# Designing a minibinder for Leptospira ClpS

The target is the ATP-dependent Clp protease adaptor protein ClpS from Leptospira: MTEQNQPSIFEETKTHFDSVYSYFVILFNDSIHEFSYVEDCLMKLCFKTKKDAKKIAMEAHTNGKAVCFQGSMEECETVAENMTNANLTVILGL

The starting design is a 65-residue minibinder: DSSFKLIAYLTPEQFEALKEYFKEKYGEKIKAEDNTLTFEGSIEDVIEVFRLLEEQLEKFKEANQ

Folding the sequences together gives this model.
């Protein structure tokens, strides 16, 4: 048993609200950028941990695409704009 | 039953290459502005648009090697 129950409680509350009007940002594999660059963008722009950024980057490489962010419409639009400014191709969907 | 939205944020080159294809297929249901393609419709329609986007982006990538 760990002391991580607090983040789960706050995430459950956030997930409950997001599940009503959740949007997704989907990262498209362009085969141009290196893994380390994509990982860095995921950490800085999608607020992912290093472990999650590695998983998402690998999934995009393997499957051609991966969900990289979920949140409100406003949050997803901001993430999508920042990712596009980093020269990555993303699709925002509900 | 809920309306679904898809927004594709494209490079200028991707946008110019793809916008005519989608405008011909979807007409006024596709908004093409500022290097962005926006579609809103049923989940089935959004899934179809997404598959076509995937296909066209792959073609663009192959053409530019």
């Amino acid at each position: 048993m760990t002391e991580q129950n607090q983040p789960s409680i706050f995430e459950e509350t956030k997930t409950h609200f997001d599940s009503v009007y959740s949007y997704f940002v989907i990262l498209f594999n362009d085969s141009i950028h290196e893994f380390s660059y994509v990982e860095d963008c995921l950490m800085k722009l999608c607020f992912k941990t290093k472990k999650d950024a590695k998983k998402i980057a690998m999934e995009a490489h393997t499957n051609g695409k991966a969900v990289c962010f979920q949140g409100s419409m406003e949050e997803c639009e901001t993430v999508a704009e920042n990712m596009t400014n980093a020269n990555l191709t993303v699709i925002l969907g509900l | 039953d809920s309306s679904f939205k898809l927004i594709a944020y494209l490079t200028p080159e991707q946008f110019e290459a793809l916008k005519e294809y989608f405008k011909e297929k979807y007409g006024e249901k596709i908004k093409a502005e500022d290097n962005t393609l926006t579609f809103e419709g049923s989940i089935e329609d959004v899934i179809e648009v997404f598959r076509l986007l995937e296909e066209q982006l792959e073609k663009f990538k192959e053409a530019n090697q």

The site on the target includes strand residues I26, F28, K65 and T89 through L94, helical residues such as F10, K14 and M73, and the loop from N29 to S31. The starting design has no reliably predicted position on ClpS. All structures and binding outcomes here are computed rather than measured.

## 1. K5W and L6F

Is the K5W and L6F variant likely to gain or lose affinity?

It is predicted to lose affinity. Both substitutions put aromatic rings on the binder's first strand. Neither design docks convincingly, so contacts cannot explain the loss, and the starting design remains the current lead.

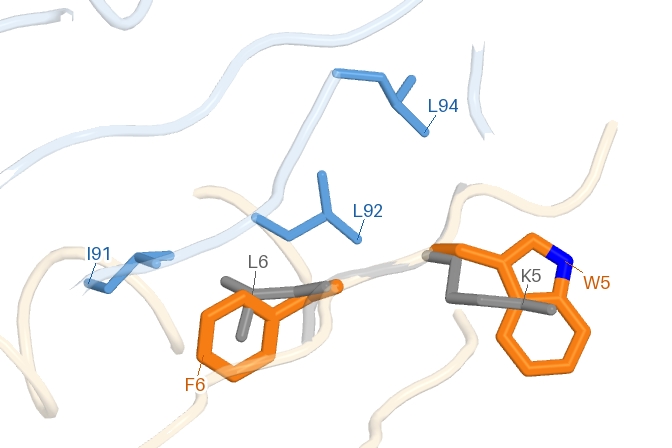
K5W and L6F near target I91, L92 and L94, with the old binder overlaid on the new pose, old side chains gray, new ones orange and target residues blue. Here and below, any dashes link polar atoms that lie close in one sampled model; a bond that most other predictions lack is treated as absent in the text.

## 2. E33K and L53I

Will E33K and L53I let the binder engage the target more strongly?

Yes, predicted binding is stronger, and this variant becomes the current lead. A defined pose appears, with I53 on the binder's second helix against target I91, a hydrophobic pairing. Binder K33, on the second strand, has no lasting contact. That makes I53 the likelier contributor, though the charge reversal could also matter.

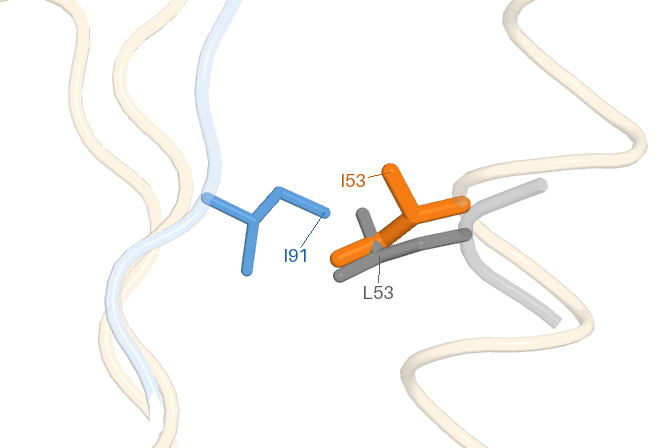
L53I beside target I91.

## 3. K5L and K61R

Do K5L and K61R represent an improvement in binding?

No, modelled binding is neither better nor worse, so neither is kept. On the first strand, L5 rests against target M73 and forms a backbone hydrogen bond with target L94, both of which K5 only grazes. Binder F4 also settles against L94. On the second helix, R61 merely brushes the target's N29 loop, much like the lysine. The added contacts bring no evident benefit.

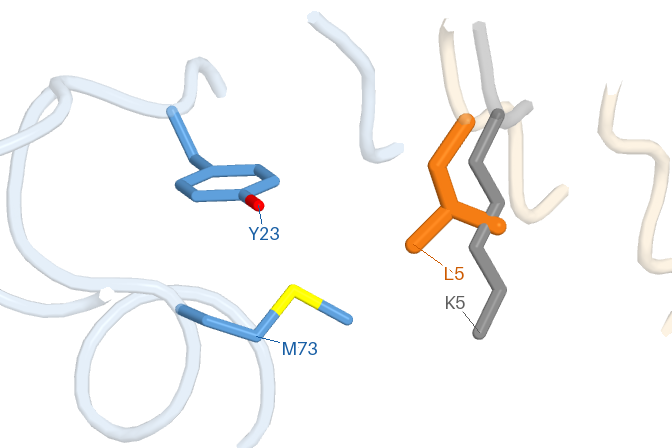
K5L near target Y23 and M73.

## 4. S2P and F4S

How does predicted affinity change with S2P and F4S?

It rises sharply, and both substitutions join the current lead. Binder loop position 2 has no stable contact before or after. On the first strand, F4 skims target L94, while S4 skims target K14 and L94. Such faint contacts do not explain the gain. Proline may stiffen the chain's start, or losing the ring may help the strand settle.

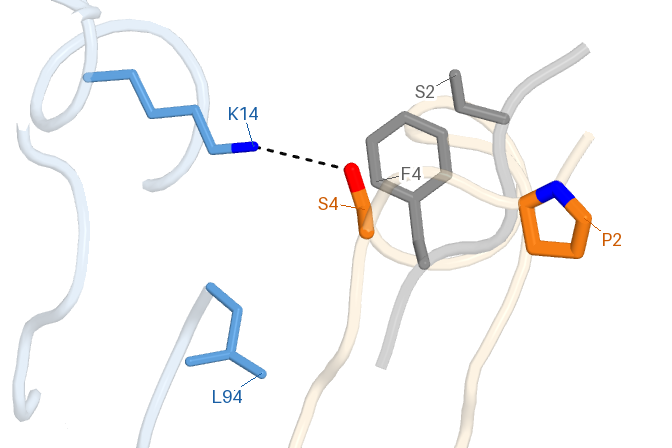
F4S and S2P, with target K14 and L94.

## 5. A8R and F50Q

In what direction, if any, would A8R and F50Q move binding?

Predicted binding moves steeply downward, and no reliable pose remains. In the current lead, A8 on the first strand touches target I91, while F50 on the second helix nestles among target I9, F10, I26, F28, K65 and I91. Charged arginine and polar glutamine both seem poorly suited to this largely hydrophobic surface.

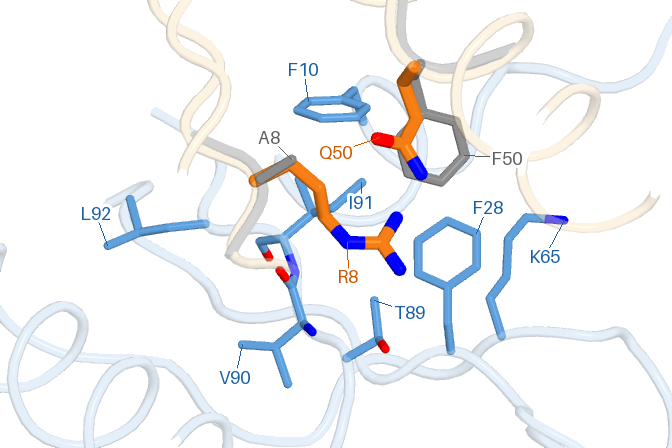
F50Q and A8R overlaid on the earlier pose, near target F10, F28, K65 and I91.

## 6. I43N and I53T

Is affinity likely to be gained or lost with I43N and I53T?

A large loss is predicted, and the binder's placement becomes uncertain. Both isoleucines sit on the second helix, where I43 grazes target F10 and K14 and I53 leans on target I91. Polar replacements may weaken this greasy face or the helix itself.

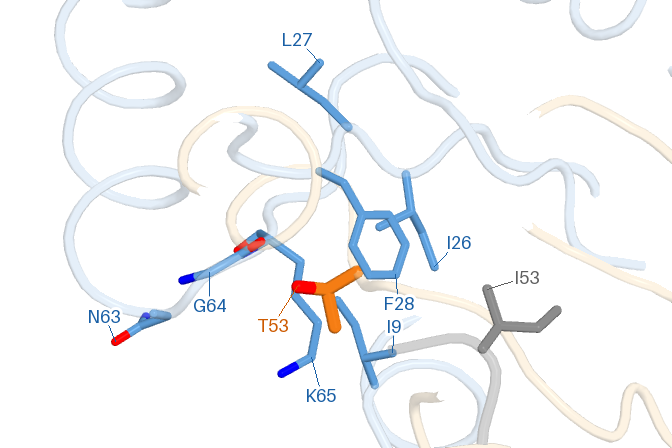
I53T overlaid on the earlier pose, with target I26, F28 and K65.

## 7. K5L and R51D

Will K5L and R51D give the binder a stronger hold on the target?

Yes, a stronger hold is predicted, and both are carried forward. Binder position 5 keeps its backbone hydrogen bond with target L94, while its packing shifts from L94 to target M73, a good nonpolar partner for leucine. Position 51, on the second helix, makes no persistent contact either way. Since K5L brings no gain in variant 3, the benefit may depend on R51D or the altered background.

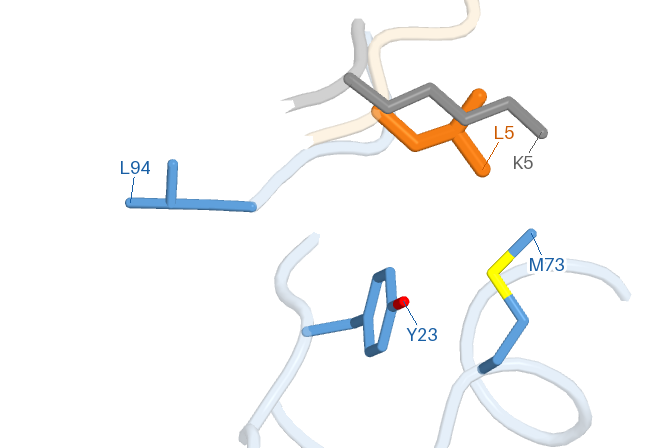
K5L with target Y23, M73 and L94.

## 8. L5S and F50D

Is the L5S and F50D variant an improvement?

No, it is a severe regression in computed binding, with no dependable pose. Serine removes the leucine that meets target M73. Aspartate puts a charge where the binder's F50 ring covers target I26, F28, K65 and I91, and burying it there is probably costly despite the nearby lysine.

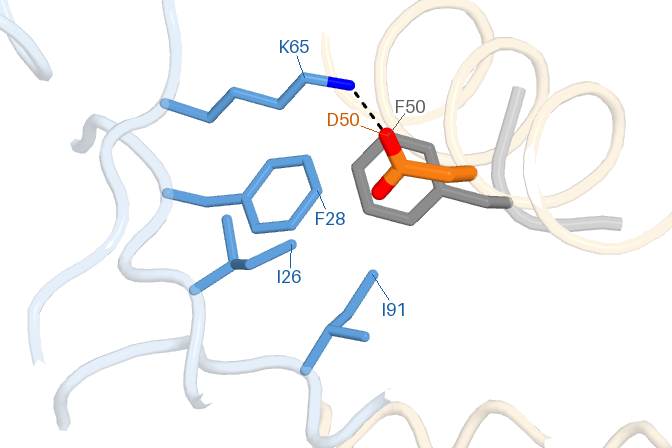
F50D with target I26, F28, K65 and I91.

## 9. A8W and T11K

What happens to predicted affinity with A8W and T11K?

It falls sharply, and the docking becomes unclear. Binder A8 sits against target I91, whereas T11, in a binder loop, only brushes target N87 and T89. Tryptophan is hydrophobic but, like arginine earlier, may be too large for position 8. An effect of T11K cannot be excluded.

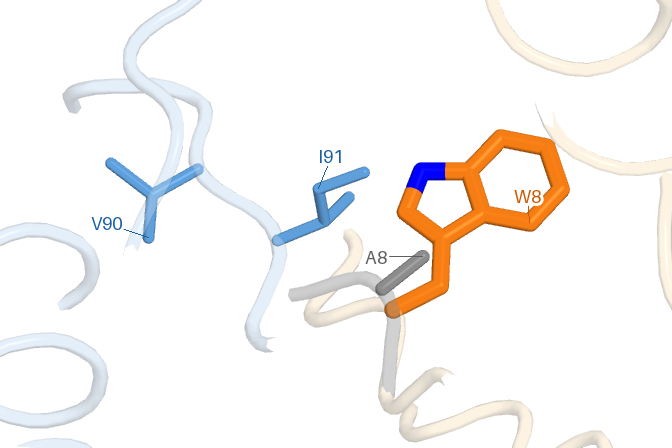
A8W near target V90 and I91.

## 10. F50L and L57K

Which way, if any, would F50L and L57K shift binding?

Far downward in the prediction, leaving no settled pose. Both original residues, on the second helix, contact target F28. Leucine keeps position 50 hydrophobic but offers less surface than the ring, and lysine makes position 57 charged. Either could undermine the packing around F28.

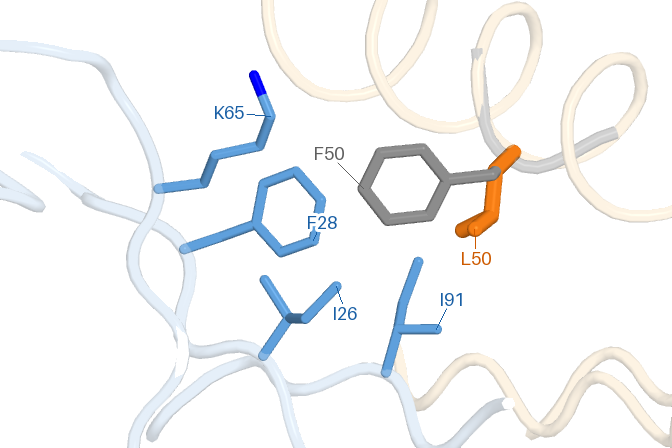
F50L overlaid on the earlier pose, among target I26, F28, K65 and I91.

## 11. I43L and K61R

Is the I43L and K61R variant likely to gain or lose affinity?

Likely neither: predicted affinity holds, and the current lead stays. Binder position 43 gives up a faint touch on target L94, while R61 skirts target N29, D30 and S31 just as K61 does. These conservative swaps at opposite ends of the second helix appear to matter little.

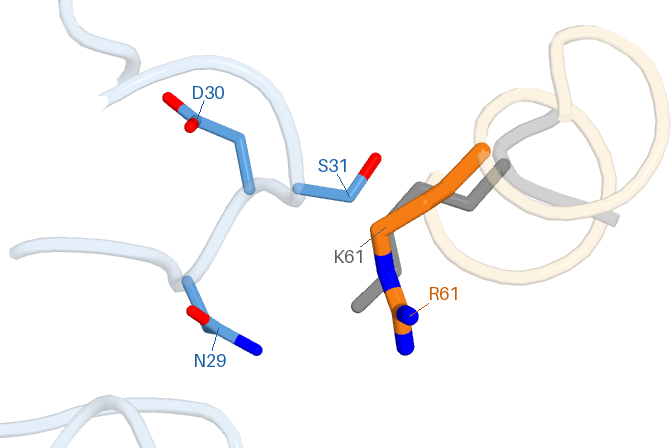
K61R beside target N29, D30 and S31.

## 12. S4V and I53W

Will S4V and I53W let the binder engage ClpS more strongly?

No, it is expected to engage far less strongly, and it cannot be placed reliably. Binder S4 only grazes target L94, but I53 fits against target I91. Tryptophan may crowd that junction, although valine at position 4 could share the blame.

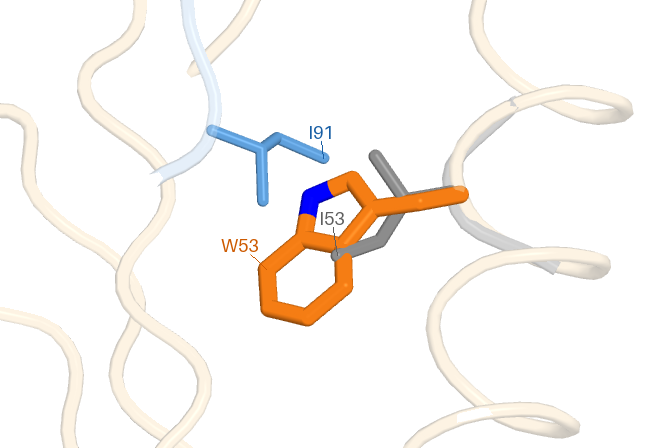
I53W overlaid on the earlier pose, beside target I91.

## 13. L6Y, L10Y and E54M

Do L6Y, L10Y and E54M improve binding?

No, modelled binding regresses badly and no clear pose survives. In the current lead, L6 meets target I91, and loop residue L10 lightly touches target T84 and T89. E54, on the second helix, lies against target F28 and forms a salt bridge with target K65. Methionine cannot make that bridge, and the tyrosines may be too bulky.

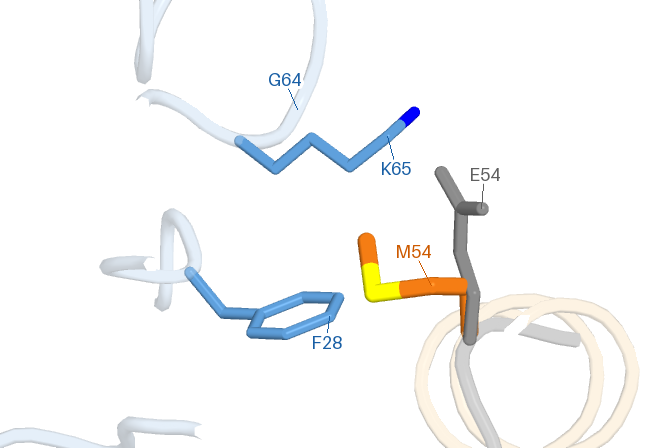
E54M overlaid on the earlier pose, near target F28, G64 and K65.

## 14. S4V and I7Y

How does predicted affinity respond to S4V and I7Y?

It drops steeply, leaving the pose unresolved. Binder I7 forms a backbone hydrogen bond with target L92, while S4 has only its marginal contact with target L94. Tyrosine could make the same bond, so its bulk may be at fault. However, S4V accompanies a large loss in variant 12 too, and remains a suspect.

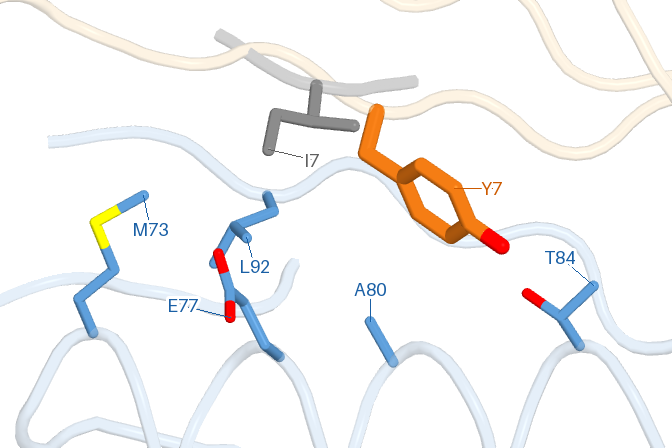
I7Y with target M73, E77, A80, T84 and L92.

## 15. L5H and L6V

In what direction, if any, do L5H and L6V take binding?

Downward, by the prediction, so neither is kept. Binder H5 retains the backbone bond with target L94 but loses the packing on target M73. Binder V6 contacts target F10 instead of I91, and binder I7 gains packing against target L92. The new contacts apparently fail to make up for the two leucines.

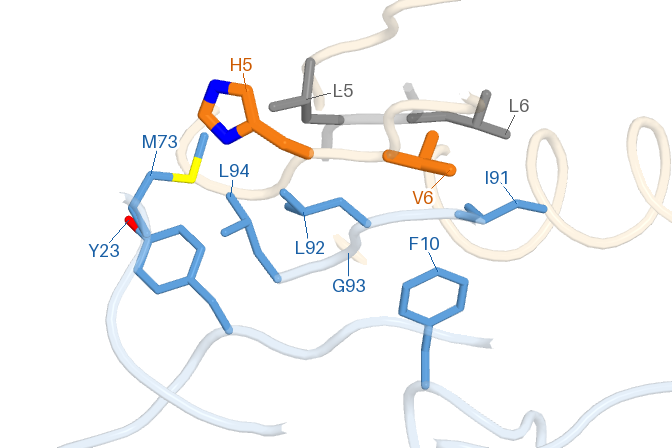
L5H and L6V with target F10, M73, I91 and L94.

## 16. L6I and A8Y

Are L6I and A8Y likely to add affinity or cost it?

They are predicted to cost a great deal, and no trustworthy pose emerges. Both original side chains reach from the first strand to target I91. Another large residue at position 8 again suggests crowding, though isoleucine's different branching at position 6 may also hurt.

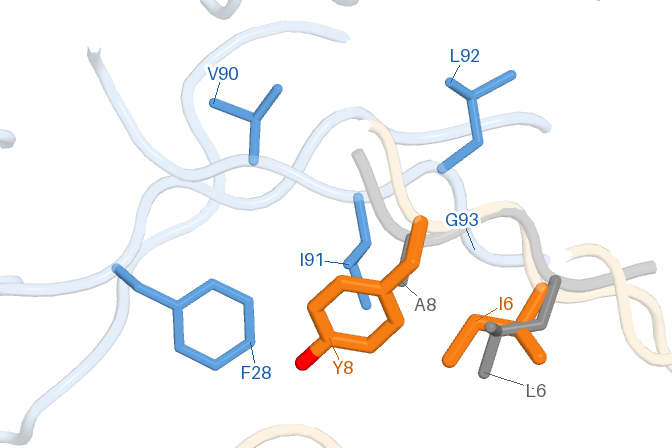
A8Y and L6I near target F28 and V90 through G93.

## 17. S3E, I43L and E54D

Will S3E, I43L and E54D let the binder grip the target more strongly?

Yes, computed binding is stronger, and all three enter the current lead. Binder L43 now lies against target K14, where I43 only grazes target L94. The shorter D54 preserves both the contact with target F28 and the salt bridge with target K65, and binder T11 settles onto target N87. Binder loop position 3 still lacks a stable contact. I43L brings no gain in variant 11, so the benefit may come from the other substitutions or the combination.

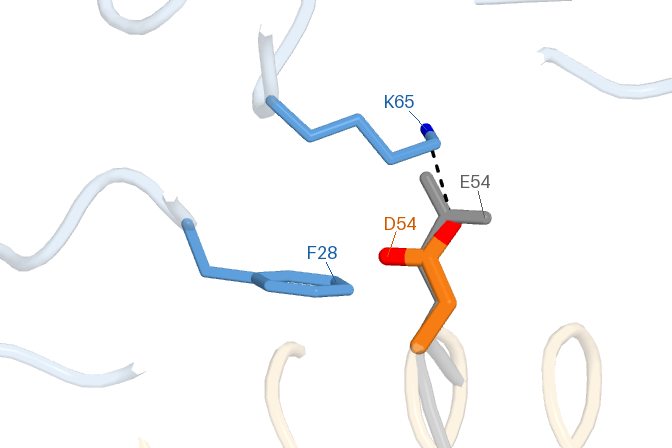
E54D beside target F28 and K65, with the old binder overlaid on the new pose.

## 18. D51T and D54S

Does the D51T and D54S variant represent an improvement?

No, it is a predicted regression, and the current lead stands. Binder S54 still touches target F28 but loses both the packing and the salt bridge with target K65. Binder position 51 loses a slight touch on target S8. Elsewhere, binder T11 stops packing on target N87, while L5 regains target M73. The missing salt bridge is a plausible cause, though D51T may contribute.

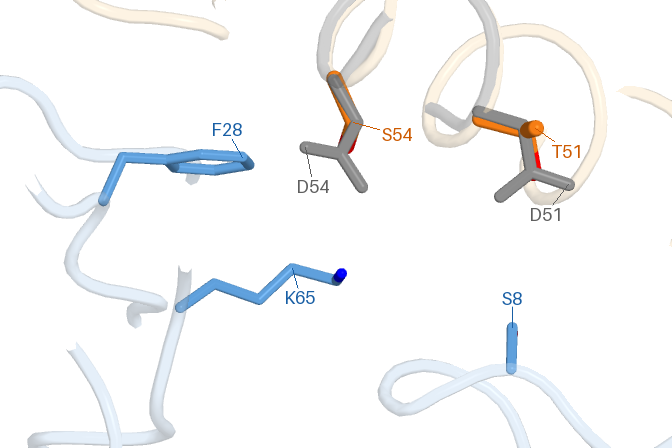
D54S and D51T with target S8, F28 and K65.

## What ClpS wants from a binder

The best design is variant 17, predicted to bind far better than the start. It carries S2P, S3E, F4S, K5L, E33K, I43L, R51D, L53I and E54D.

Its sequence is: DPESLLIAYLTPEQFEALKEYFKEKYGEKIKAKDNTLTFEGSLEDVIEVFDLIDEQLEKFKEANQ

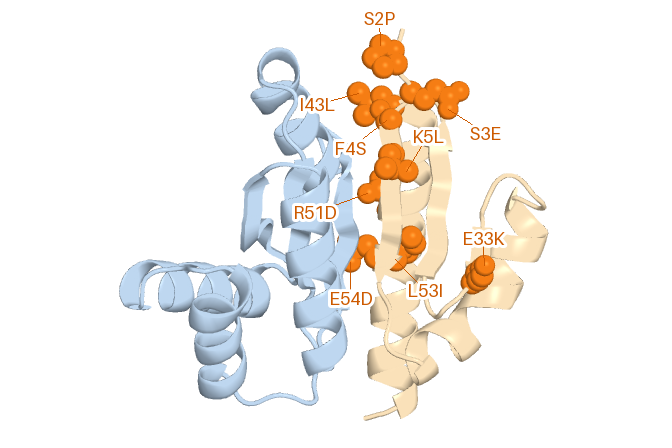
The final complex, with the target pale blue, the binder pale orange and side chains that differ from the start as orange spheres.

The predictions favor a binder strand that pairs with the target's own, through backbone hydrogen bonds from binder L5, I7 and Y9 to target L94, L92 and V90 respectively. Leucine at 6 and a small alanine at 8 cover target I91. Binder Y9 also reaches target A80 and T84, and binder Q14 hydrogen-bonds to target T89, though no variant tests either position.

On the second helix, they favor an aromatic F50 in the hydrophobic patch around target F10, I26, F28 and I91. Aliphatic residues flank it, with binder V46 on target F10, I53 on I91 and L57 on F28. An acidic side chain at binder position 54 pairs with target K65.

The predictions argue against bulk at binder position 8, smaller or polar residues at 50, threonine or tryptophan at 53, replacing the leucine at 6, and removing the negative charge at 54. Each of these warnings is an inference, because every variant changes several residues at once.